Editing an antibody against a Bacillus DUF5776 protein

The target is a DUF5776 domain-containing protein from an unclassified Bacillus.

Target sequence: MPGSWINPQNNTSAKTPSTFLIRVKATELWYYNNSDWNAREGTAKKGDVFTVVDTLTVNGSKMYELKSGAYITANPKYVEIV

Starting antibody Fv, numbered sequentially along each chain: VH: EVKLVESGGGLVAPGGSLKLSCAASGFTISNYFISWVRQTPEKRLEWVAYIRSKESTKYYPDTVKGRFTISRDNAKNTLYLQMSSLKSEDTAIYYCIRASISKQYWGQGTTLTVSS VL: DVLMTQTPLSLPVSLGDQASISCRSSQTLLYSTSALYLEWYLQKPGQSPKLLIYRVSNRASGVPDRFSGSGSGTDFTLKISRVEAEDLGVYYCFQSLLDSNTFGGGTKLEIK

Backbone model:
């Protein structure tokens, strides 16, 4: 899905790109279809890499918003910045 | 039931403007990434806009940058694509899409024709 | 921007044949074997495109196992082991890694 970091001139709320990559450490790890720990979509596998576009706090725990329109835990026990 | 319905297409002269709508039901539009993708008469698919969930950050390819604006009205649960300075190359079926890693919901499309 | 080149543009087949469609990117999509952002879509006449394969090789829900995706780096392949009438239409590859979101030009799978 959309992942281009085009910063158009008329985007007055655009953030400076602070994107980074993460790799899944866990054997299997849920990803979610919105910023809700109950909104499971499917699982990622160890070694999977995702582009992070934002970090959110959801019910007291950090969640990465992914370029692909999905969400995953930011817990460094399960993912690592690469 | 997740559903997306595009509307607002029509015939417009070159240089004209048109606003497309995408009415969403079965989900809260502000919680998801929503995109516009168009299909030309030659059957080429082109991404033309997306808006991130909750944030109003918007993204466009160079082909439409400065001419197209994506927006949403959360109270109406509706996504918009405002198009201006239209060219014949903008003639296409425009689809509204909710997509993530493994799931996608496409509308049926609305047709824009740019012709004199 | 990352260009996606599909070949062939048209692929005439008989029902029951194996079909193979190629997609090549202008720069590498590889970060690991399971982390590529490469998708395949089928558009049947009169319908919107539908996701077949995500992340190179994962079948979307409801997609028969006669469809398989493979590849790495810049070269990706969609195979259909035994073509059925419902498989006819236009196939598109799509990438969304890096700063680009681009579709291939399409491959029309049609009866000889």
């Amino acid at each position: 899905m959309p992942g281009s970091w085009i910063n158009p001139q008329n985007n007055t709320s655009a953030k400076t790109p602070s994107t980074f990559l993460i790799r899944v450490k866990a054997t299997e790890l849920w990803y979610y279809n919105n910023s809700d720990w109950n909104a499971r979509e499917g699982t990622a596998k160890k070694g999977d890499v995702f582009t992070v576009v934002d970090t959110l706090t959801v019910n007291g725990s950090k969640m990465y918003e992914l370029k692909s329109g999905a969400y995953i835990t930011a817990n460094p026990k399960y993912v690592e910045i690469v | 039931e997740v559903k997306l319905v595009e509307s607002g297409g029509g015939l417009v002269a070159p240089g004209g403007s048109l606003k497309l709508s995408c009415a969403a039901s079965g989900f809260t539009i502000s919680n998801y990434f929503i995109s516009w993708v168009r299909q030309t008469p030659e059957k080429r698919l082109e991404w033309v806009a997306y808006i991130r969930s909750k944030e109003s950050t918007k993204y466009y390819p160079d082909t439409v940058k400065g001419r197209f604006t994506i927006s949403r009205d959360n109270a109406k649960n509706t996504l918009y694509l405002q198009m201006s300075s239209l060219k014949s190359e903008d003639t296409a079926i425009y689809y509204c899409i909710r997509a993530s890693i493994s799931k996608q919901y496409w509308g049926q499309g609305t047709t824009l024709t740019v012709s004199s | 921007d990352v260009l996606m080149t599909q070949t062939p543009l048209s692929l005439p087949v008989s029902l029951g044949d194996q079909a193979s469609i190629s997609c090549r990117s202008s720069q590498t999509l590889l970060y690991s074997t399971s982390a590529l952002y490469l998708e395949w879509y089928l558009q049947k006449p009169g319908q919107s495109p539908k996701l077949l394969i995500y992340r190179v090789s994962n079948r979307a829900s409801g997609v028969p196992d006669r469809f398989s995706g493979s590849g790495s780096g810049t070269d990706f392949t969609l195979k259909i082991s035994r073509v059925e009438a419902e498989d006819l239409g236009v196939y598109y590859c799509f990438q969304s890694l890096l700063d680009s979101n681009t579709f291939g030009g399409g491959t029309k799978l049609e009866i000889k």

Every structure and effect here is computational: a prediction, not an assay, decides each outcome.

What is the verdict on VH Ser35 to Asn with VH Arg52 to Phe? Detrimental, by prediction. Ser35 has no steady target contact, but Arg52, in CDR-H2, lies against target Val53 and forms salt bridges with target Asp54 and Glu65. The variant cannot be placed confidently on the target, plausibly because phenylalanine offers those acids no charge. The starting design remains the parent, the best so far, on which each variant is built and judged.

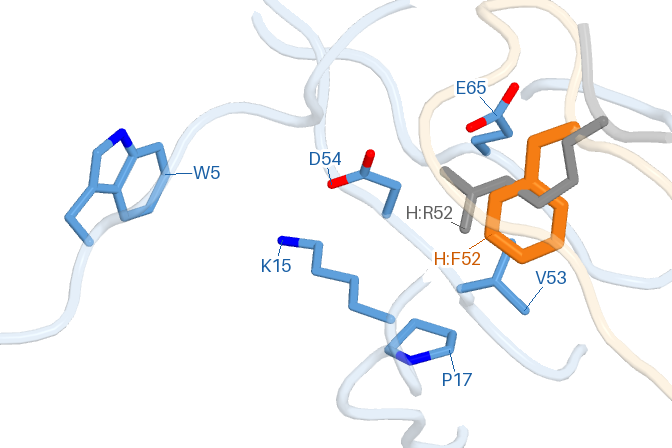
VH Arg52 to Phe near target Val53, Asp54 and Glu65, with the old side chain gray, the new one orange and target residues blue. Throughout, dashed lines are the polar contacts of just the one model drawn; some don't hold up in repeat predictions, and the text doesn't count them.

How do VH Thr57 to Ser and VL Tyr37 to Asp rate for predicted affinity? Positive, most likely. VH position 57 makes no steady contact either way. In CDR-L1, Tyr37 grazes target Val49, Phe50 and Thr51, while the smaller aspartate grazes Phe50 and Ser68. Such faint contacts hardly explain the gain, though the pose shifts and VH Arg52 settles against target Glu65. Both edits enter the parent.

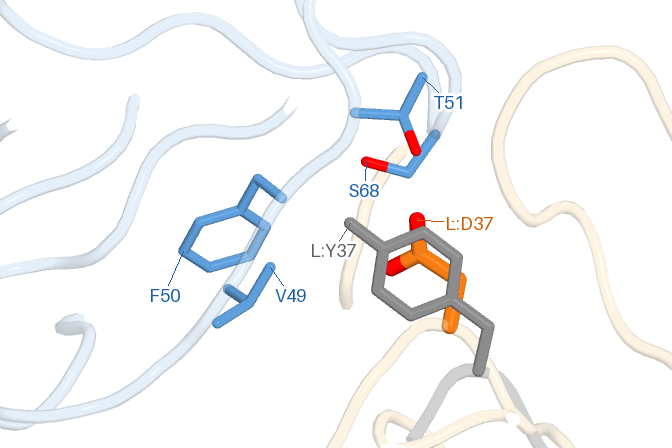
VL Tyr37 to Asp beside target Val49, Phe50, Thr51 and Ser68.

How does VH Ala99 to Ser change binding? It leaves predicted binding about as is. Both residues, in CDR-H3, only brush target Ser68 and Gly69, and the added hydroxyl finds no hydrogen bond to the target. The parent keeps alanine.

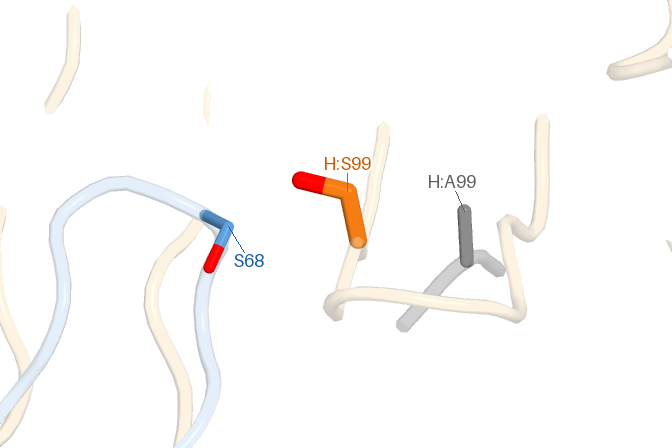
VH Ala99 to Ser beside target Ser68.

Should I prioritize VH Arg52 to Met, VH Ser102 to Phe and VL Leu97 to Tyr? No, predicted binding falls. Methionine is long like arginine but cannot form its salt bridges to target Asp54 and Glu65. Phenylalanine lacks the hydroxyl with which Ser102 bonds to target Tyr31 and Glu41, while Leu97 has only glancing contacts to lose. No reliable pose emerges, the blame cannot be divided, and the parent stands.

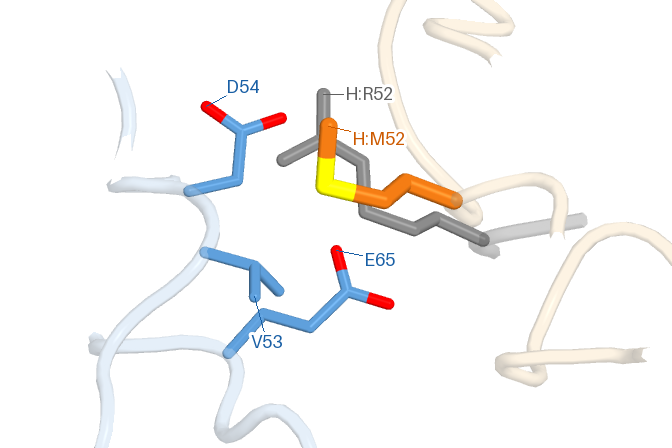
VH Arg52 to Met near target Val53, Asp54 and Glu65.

What is the verdict on VH Ile101 to Lys with VL Asp37 to Thr? Strongly detrimental, in the prediction. Ile101, in CDR-H3, nestles against target Tyr31, Phe50 and Ala70, whereas Asp37 sits at the fringe. The variant has no trustworthy pose. Pushing a charge into that hydrophobic patch is the likelier cause, though it is not tested alone. Neither edit is kept.

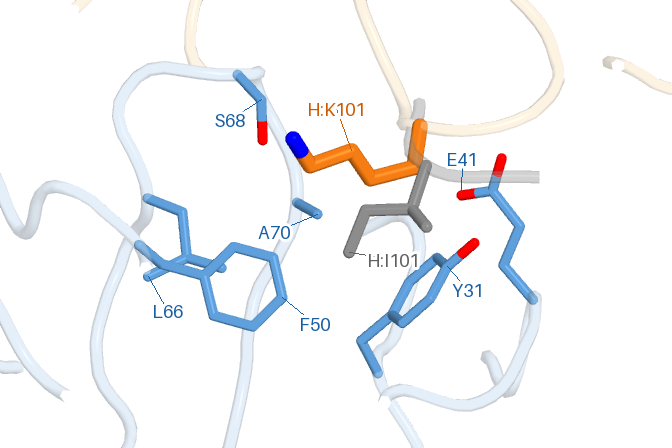
VH Ile101 to Lys among target Tyr31, Glu41, Phe50 and Ala70.

How does VH Ser102 to Asn rate for predicted affinity? Null, most likely. Serine hydrogen-bonds to target Tyr31 and, through both side chain and backbone, to target Glu41. Asparagine retains only the Tyr31 bond, while VH Asn31 gains a backbone bond to target Tyr71. This position's link to Glu41 seems dispensable, or is offset elsewhere. Serine stays.

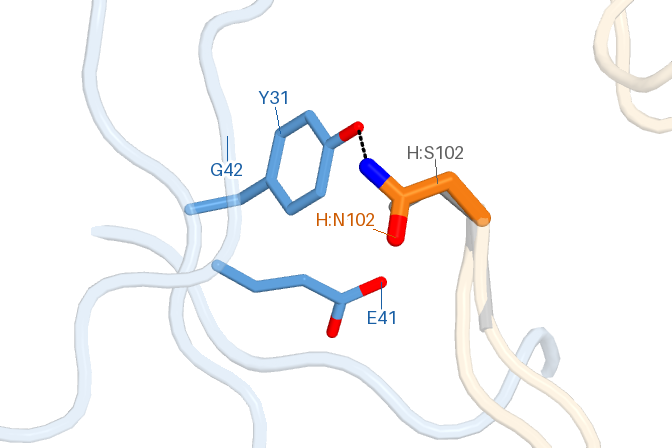
VH Ser102 to Asn with target Tyr31, Glu41 and Gly42.

How do VH Ser53 to Gln, VL Ser100 to Pro and VL Asn101 to Asp change binding? They boost it, by prediction. Gln53 gives up serine's bonds to target Glu65, but still bonds to target Tyr71, now rests against it, and reaches the backbone of target Gly69. In CDR-L3, Pro100 loses a backbone bond to target Lys67, while Asp101 turns a hydrogen bond with that lysine into a salt bridge.

As the pose shifts, VH Arg52 leaves target Asp54 and bonds to the backbone of target Leu66 and Lys67. The new charge pair is an appealing explanation, but the edits share the credit, and all join the parent.

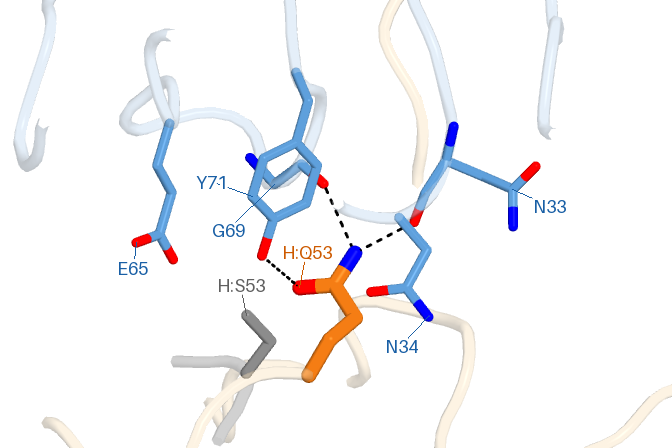
VH Ser53 to Gln near target Glu65, Gly69 and Tyr71.

Should I prioritize VH Ser100 to Ala? No, predicted binding falls sharply. This CDR-H3 serine hydrogen-bonds to target Glu41, and alanine merely skims Glu41 and Ser68. The pose moves, and VH Arg52 loses its hold on target Leu66 and Lys67. Since only a hydroxyl is removed, its bond appears to anchor the wider interface. The parent keeps serine.

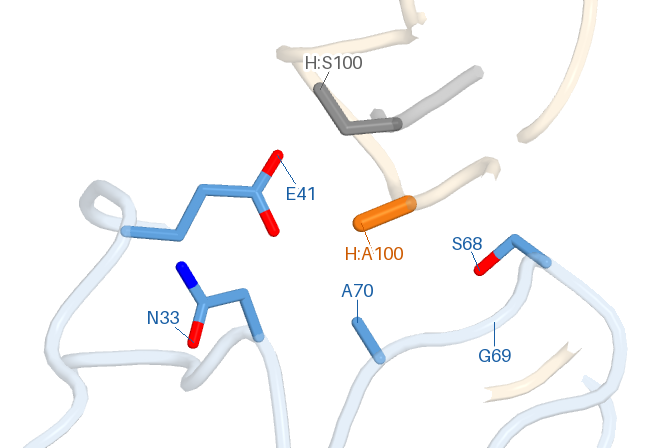
VH Ser100 to Ala near target Glu41, Ser68 and Gly69.

What is the verdict on VH Ser100 to Asp with VL Asp99 to Asn? Heavily detrimental, as modelled. The first edit replaces the hydrogen-bond donor facing target Glu41 with a like charge. The second neutralizes an aspartate that forms a salt bridge with target Lys67. Either could explain why no convincing pose is found, and both are dropped.

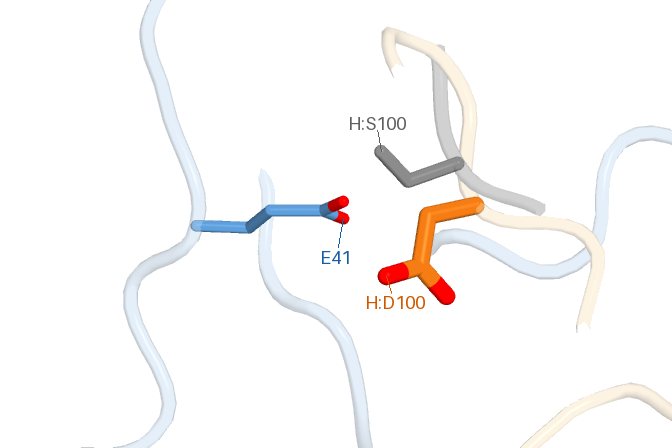
VH Ser100 to Asp beside target Glu41.

How do VH Arg52 to Glu, VH Ser57 to Gly and VH Ile101 to Asn rate for predicted affinity? Very negative, most likely. Glutamate reverses the charge that pairs with target Glu65, and asparagine brings a polar amide to the patch of target Tyr31, Phe50 and Ala70. Ser57 only grazes target Asn7, so it is the weakest suspect. The variant's placement is uncertain, and the parent is unchanged.

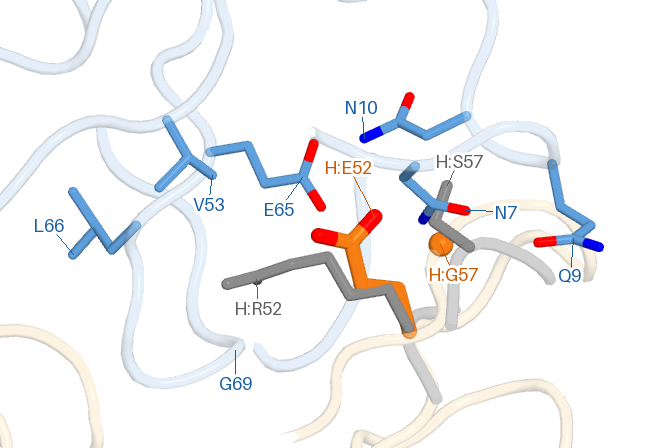
VH Arg52 to Glu and VH Ser57 to Gly, laid onto the parent's pose, with target Asn7, Val53, Glu65 and Leu66.

How do VL Asp99 to Pro and VL Asp101 to Gln change binding? They erode predicted binding badly. Both aspartates form salt bridges with target Lys67, and neither replacement is charged. Proline may also reshape CDR-L3. With no dependable pose to inspect, lost charge pairing is a reasonable inference. The aspartates stay.

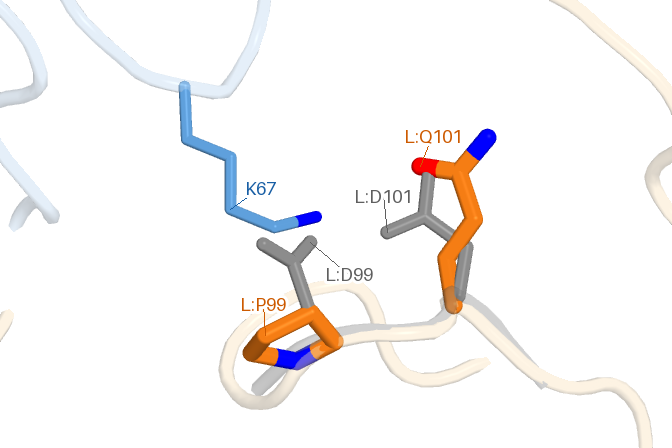
VL Asp99 to Pro and VL Asp101 to Gln, laid onto the parent's pose, beside target Lys67.

Should I prioritize VH Ser100 to Ala together with VL Tyr31 to Phe? No, predicted binding falls. Alanine again forfeits the bond to target Glu41, and the shifted pose again pulls VH Arg52 from target Leu66 and Lys67. VL Tyr31 leans on target Leu21, but phenylalanine holds no steady contact. The contacts do not explain why the drop is milder than with alanine alone. Neither edit carries forward.

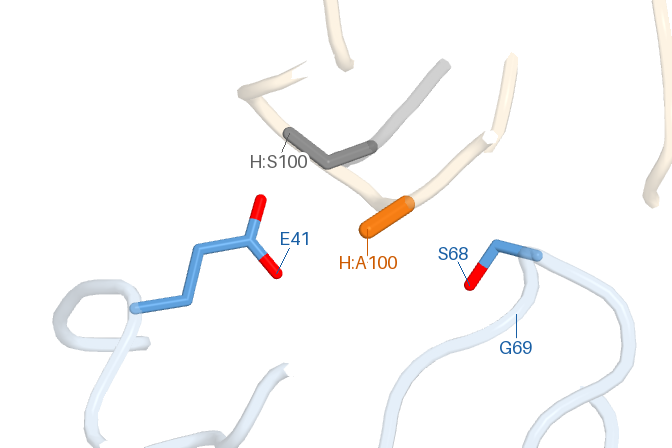
VH Ser100 to Ala with target Glu41, Ser68 and Gly69.

What is the verdict on VH Tyr32 to His with VH Ala99 to Ser? Beneficial, by prediction. In CDR-H1, tyrosine rests against target Asn33; histidine does too, and its ring nitrogens allow an added hydrogen bond to that residue's backbone. Ser99 just brushes target Ser68 and Gly69. The pose adjusts, with VH Gln53 trading target Gly69 for Ser35. Ser99 alone was neutral in an earlier parent, which points toward histidine without proving it. Both edits are adopted.

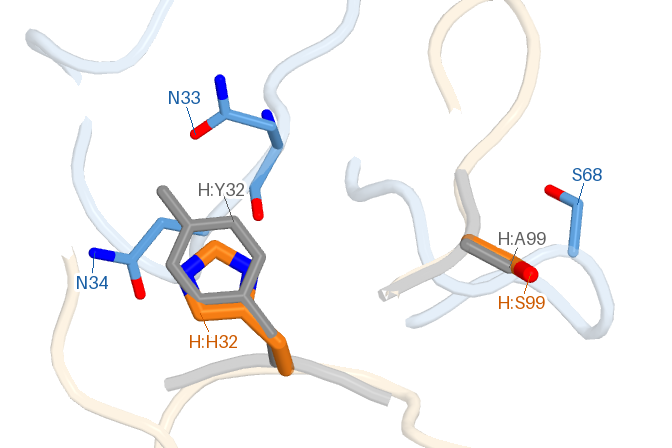
VH Tyr32 to His and VH Ala99 to Ser, the old binder laid onto the new pose, with target Asn33, Asn34 and Ser68.

How do VH Phe33 to Leu and VL Leu98 to Tyr rate for predicted affinity? Positive, most likely. Leucine sits against target Gly69 just as phenylalanine does, so an aromatic ring seems unnecessary there. VL position 98 has no steady target contact before or after. VL Ser34 gains a bond to the backbone of target Gly47, but the edited residues' own contacts leave the improvement unexplained. The pair goes into the parent.

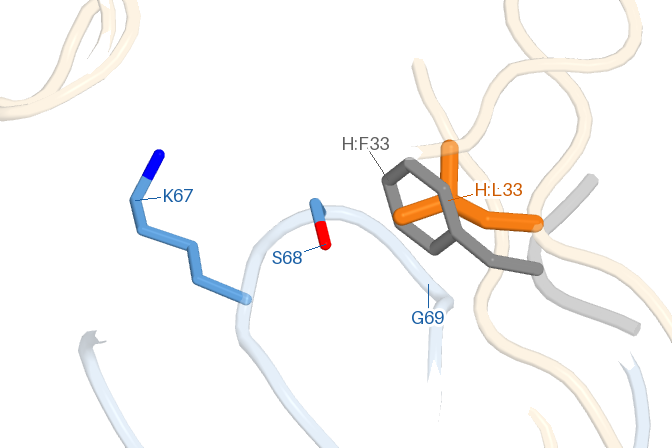
VH Phe33 to Leu near target Lys67, Ser68 and Gly69.

How does VL Leu97 to Phe change binding? It boosts predicted binding. This CDR-L3 leucine only skirts target Thr51 and Lys67, whereas the larger ring reaches target Leu21, probably burying more hydrophobic surface. VL Ser34 also moves from target Gly47 to Asp48 and the Val49 backbone, while VH Gln53 loses its bond to target Tyr71. The gain belongs to this lone edit, which is kept.

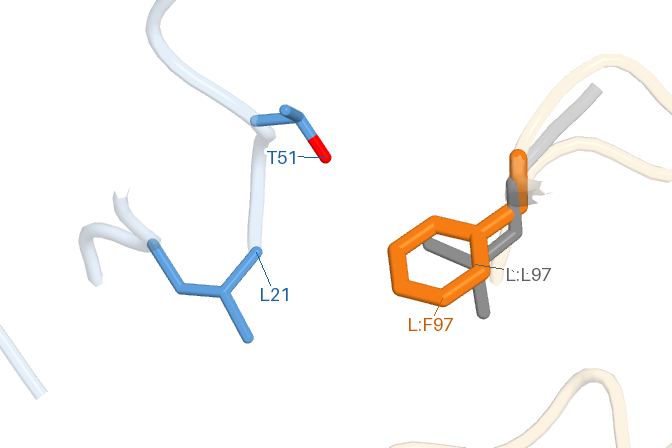
VL Leu97 to Phe with target Leu21 and Thr51.

Should I prioritize VH Asn31 to Asp with VH Arg98 to Tyr? There is no particular reason to, as predicted binding is about unchanged. Asp31 keeps asparagine's contact with target Asn34 and adds a hydrogen bond, while VH position 98 only grazes target Asn33 either way. VH Gln53 swaps partners, and VH Arg52 slips off target Val53. An extra hydrogen bond need not bring a net gain, and the parent stays.

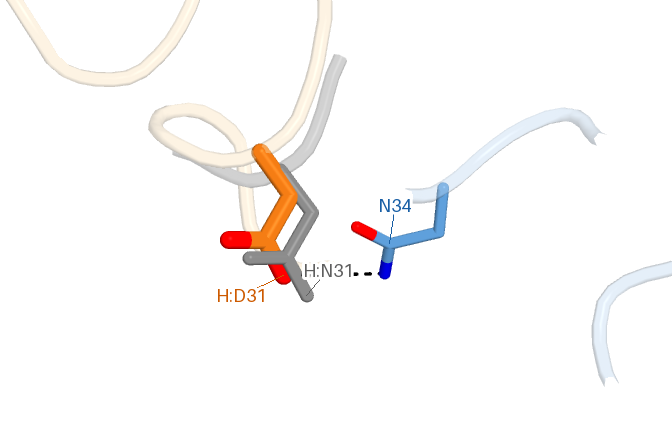
VH Asn31 to Asp beside target Asn34.

What is the verdict on VH Lys103 to Pro? Severely detrimental, in the prediction. Lys103 lies against target Glu41 and hydrogen-bonds to it through its backbone. Proline has no backbone NH to donate and restricts the loop's shape, either of which may explain why this position loses steady contact and the pose shifts. Lysine stays.

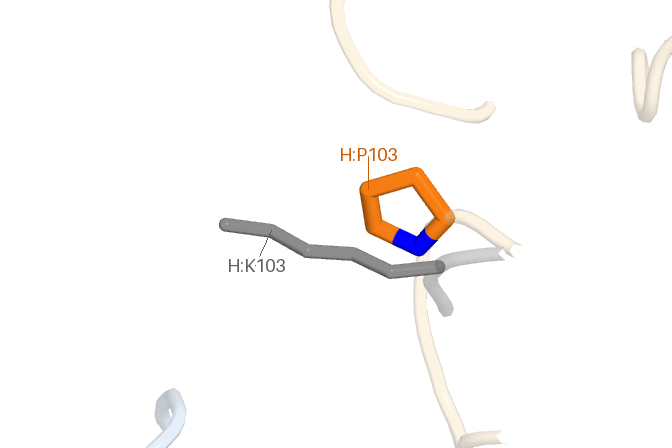
VH Lys103 to Pro, with the old binder laid onto the new pose.

The best design overall is the variant that introduces VL Phe97. It has a confidently modelled interface and is predicted to bind far better than the start. It carries VH His32, Leu33, Gln53, Ser57 and Ser99, and VL Asp37, Phe97, Tyr98, Pro100 and Asp101.

Final sequence: VH: EVKLVESGGGLVAPGGSLKLSCAASGFTISNHLISWVRQTPEKRLEWVAYIRQKESSKYYPDTVKGRFTISRDNAKNTLYLQMSSLKSEDTAIYYCIRSSISKQYWGQGTTLTVSS VL: DVLMTQTPLSLPVSLGDQASISCRSSQTLLYSTSALDLEWYLQKPGQSPKLLIYRVSNRASGVPDRFSGSGSGTDFTLKISRVEAEDLGVYYCFQSFYDPDTFGGGTKLEIK

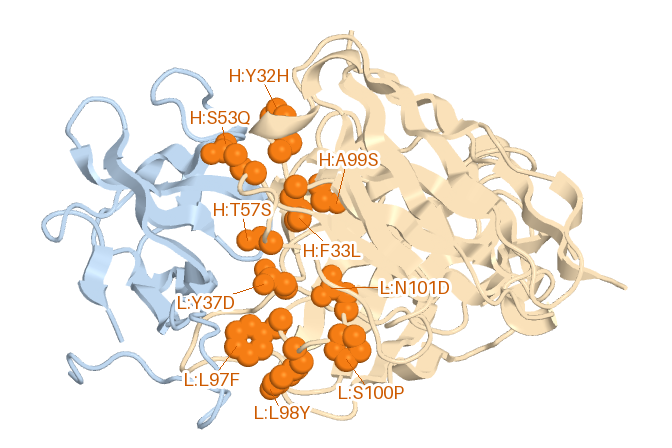
The final complex, with the target pale blue, the binder pale orange and side chains that differ from the start as orange spheres.

What does this target want from a binder? The predictions favor a CDR-H3 that offers hydrogen bonds to target Glu41, especially from the hydroxyl of VH Ser100 and the backbone of VH Lys103. VH position 102 accepts serine or asparagine, while hydrophobic VH Ile101 suits the patch of target Tyr31, Phe50 and Ala70.

Around that core, they favor matched charges: VH Arg52 facing target Glu65, and VL Asp99 and Asp101 facing target Lys67. Hydrophobic contact extends the interface, with VL Phe97 and VL Tyr31 on target Leu21, and VH His32 supplies a hydrogen bond to the backbone of target Asn33.

The clearest things to avoid, by prediction, are removing the hydroxyl at VH 100 and placing proline at VH 103. Replacing VH Arg52, making VH 101 polar or charged, and neutralizing the CDR-L3 aspartates also look unfavorable, though that evidence comes only from combined edits.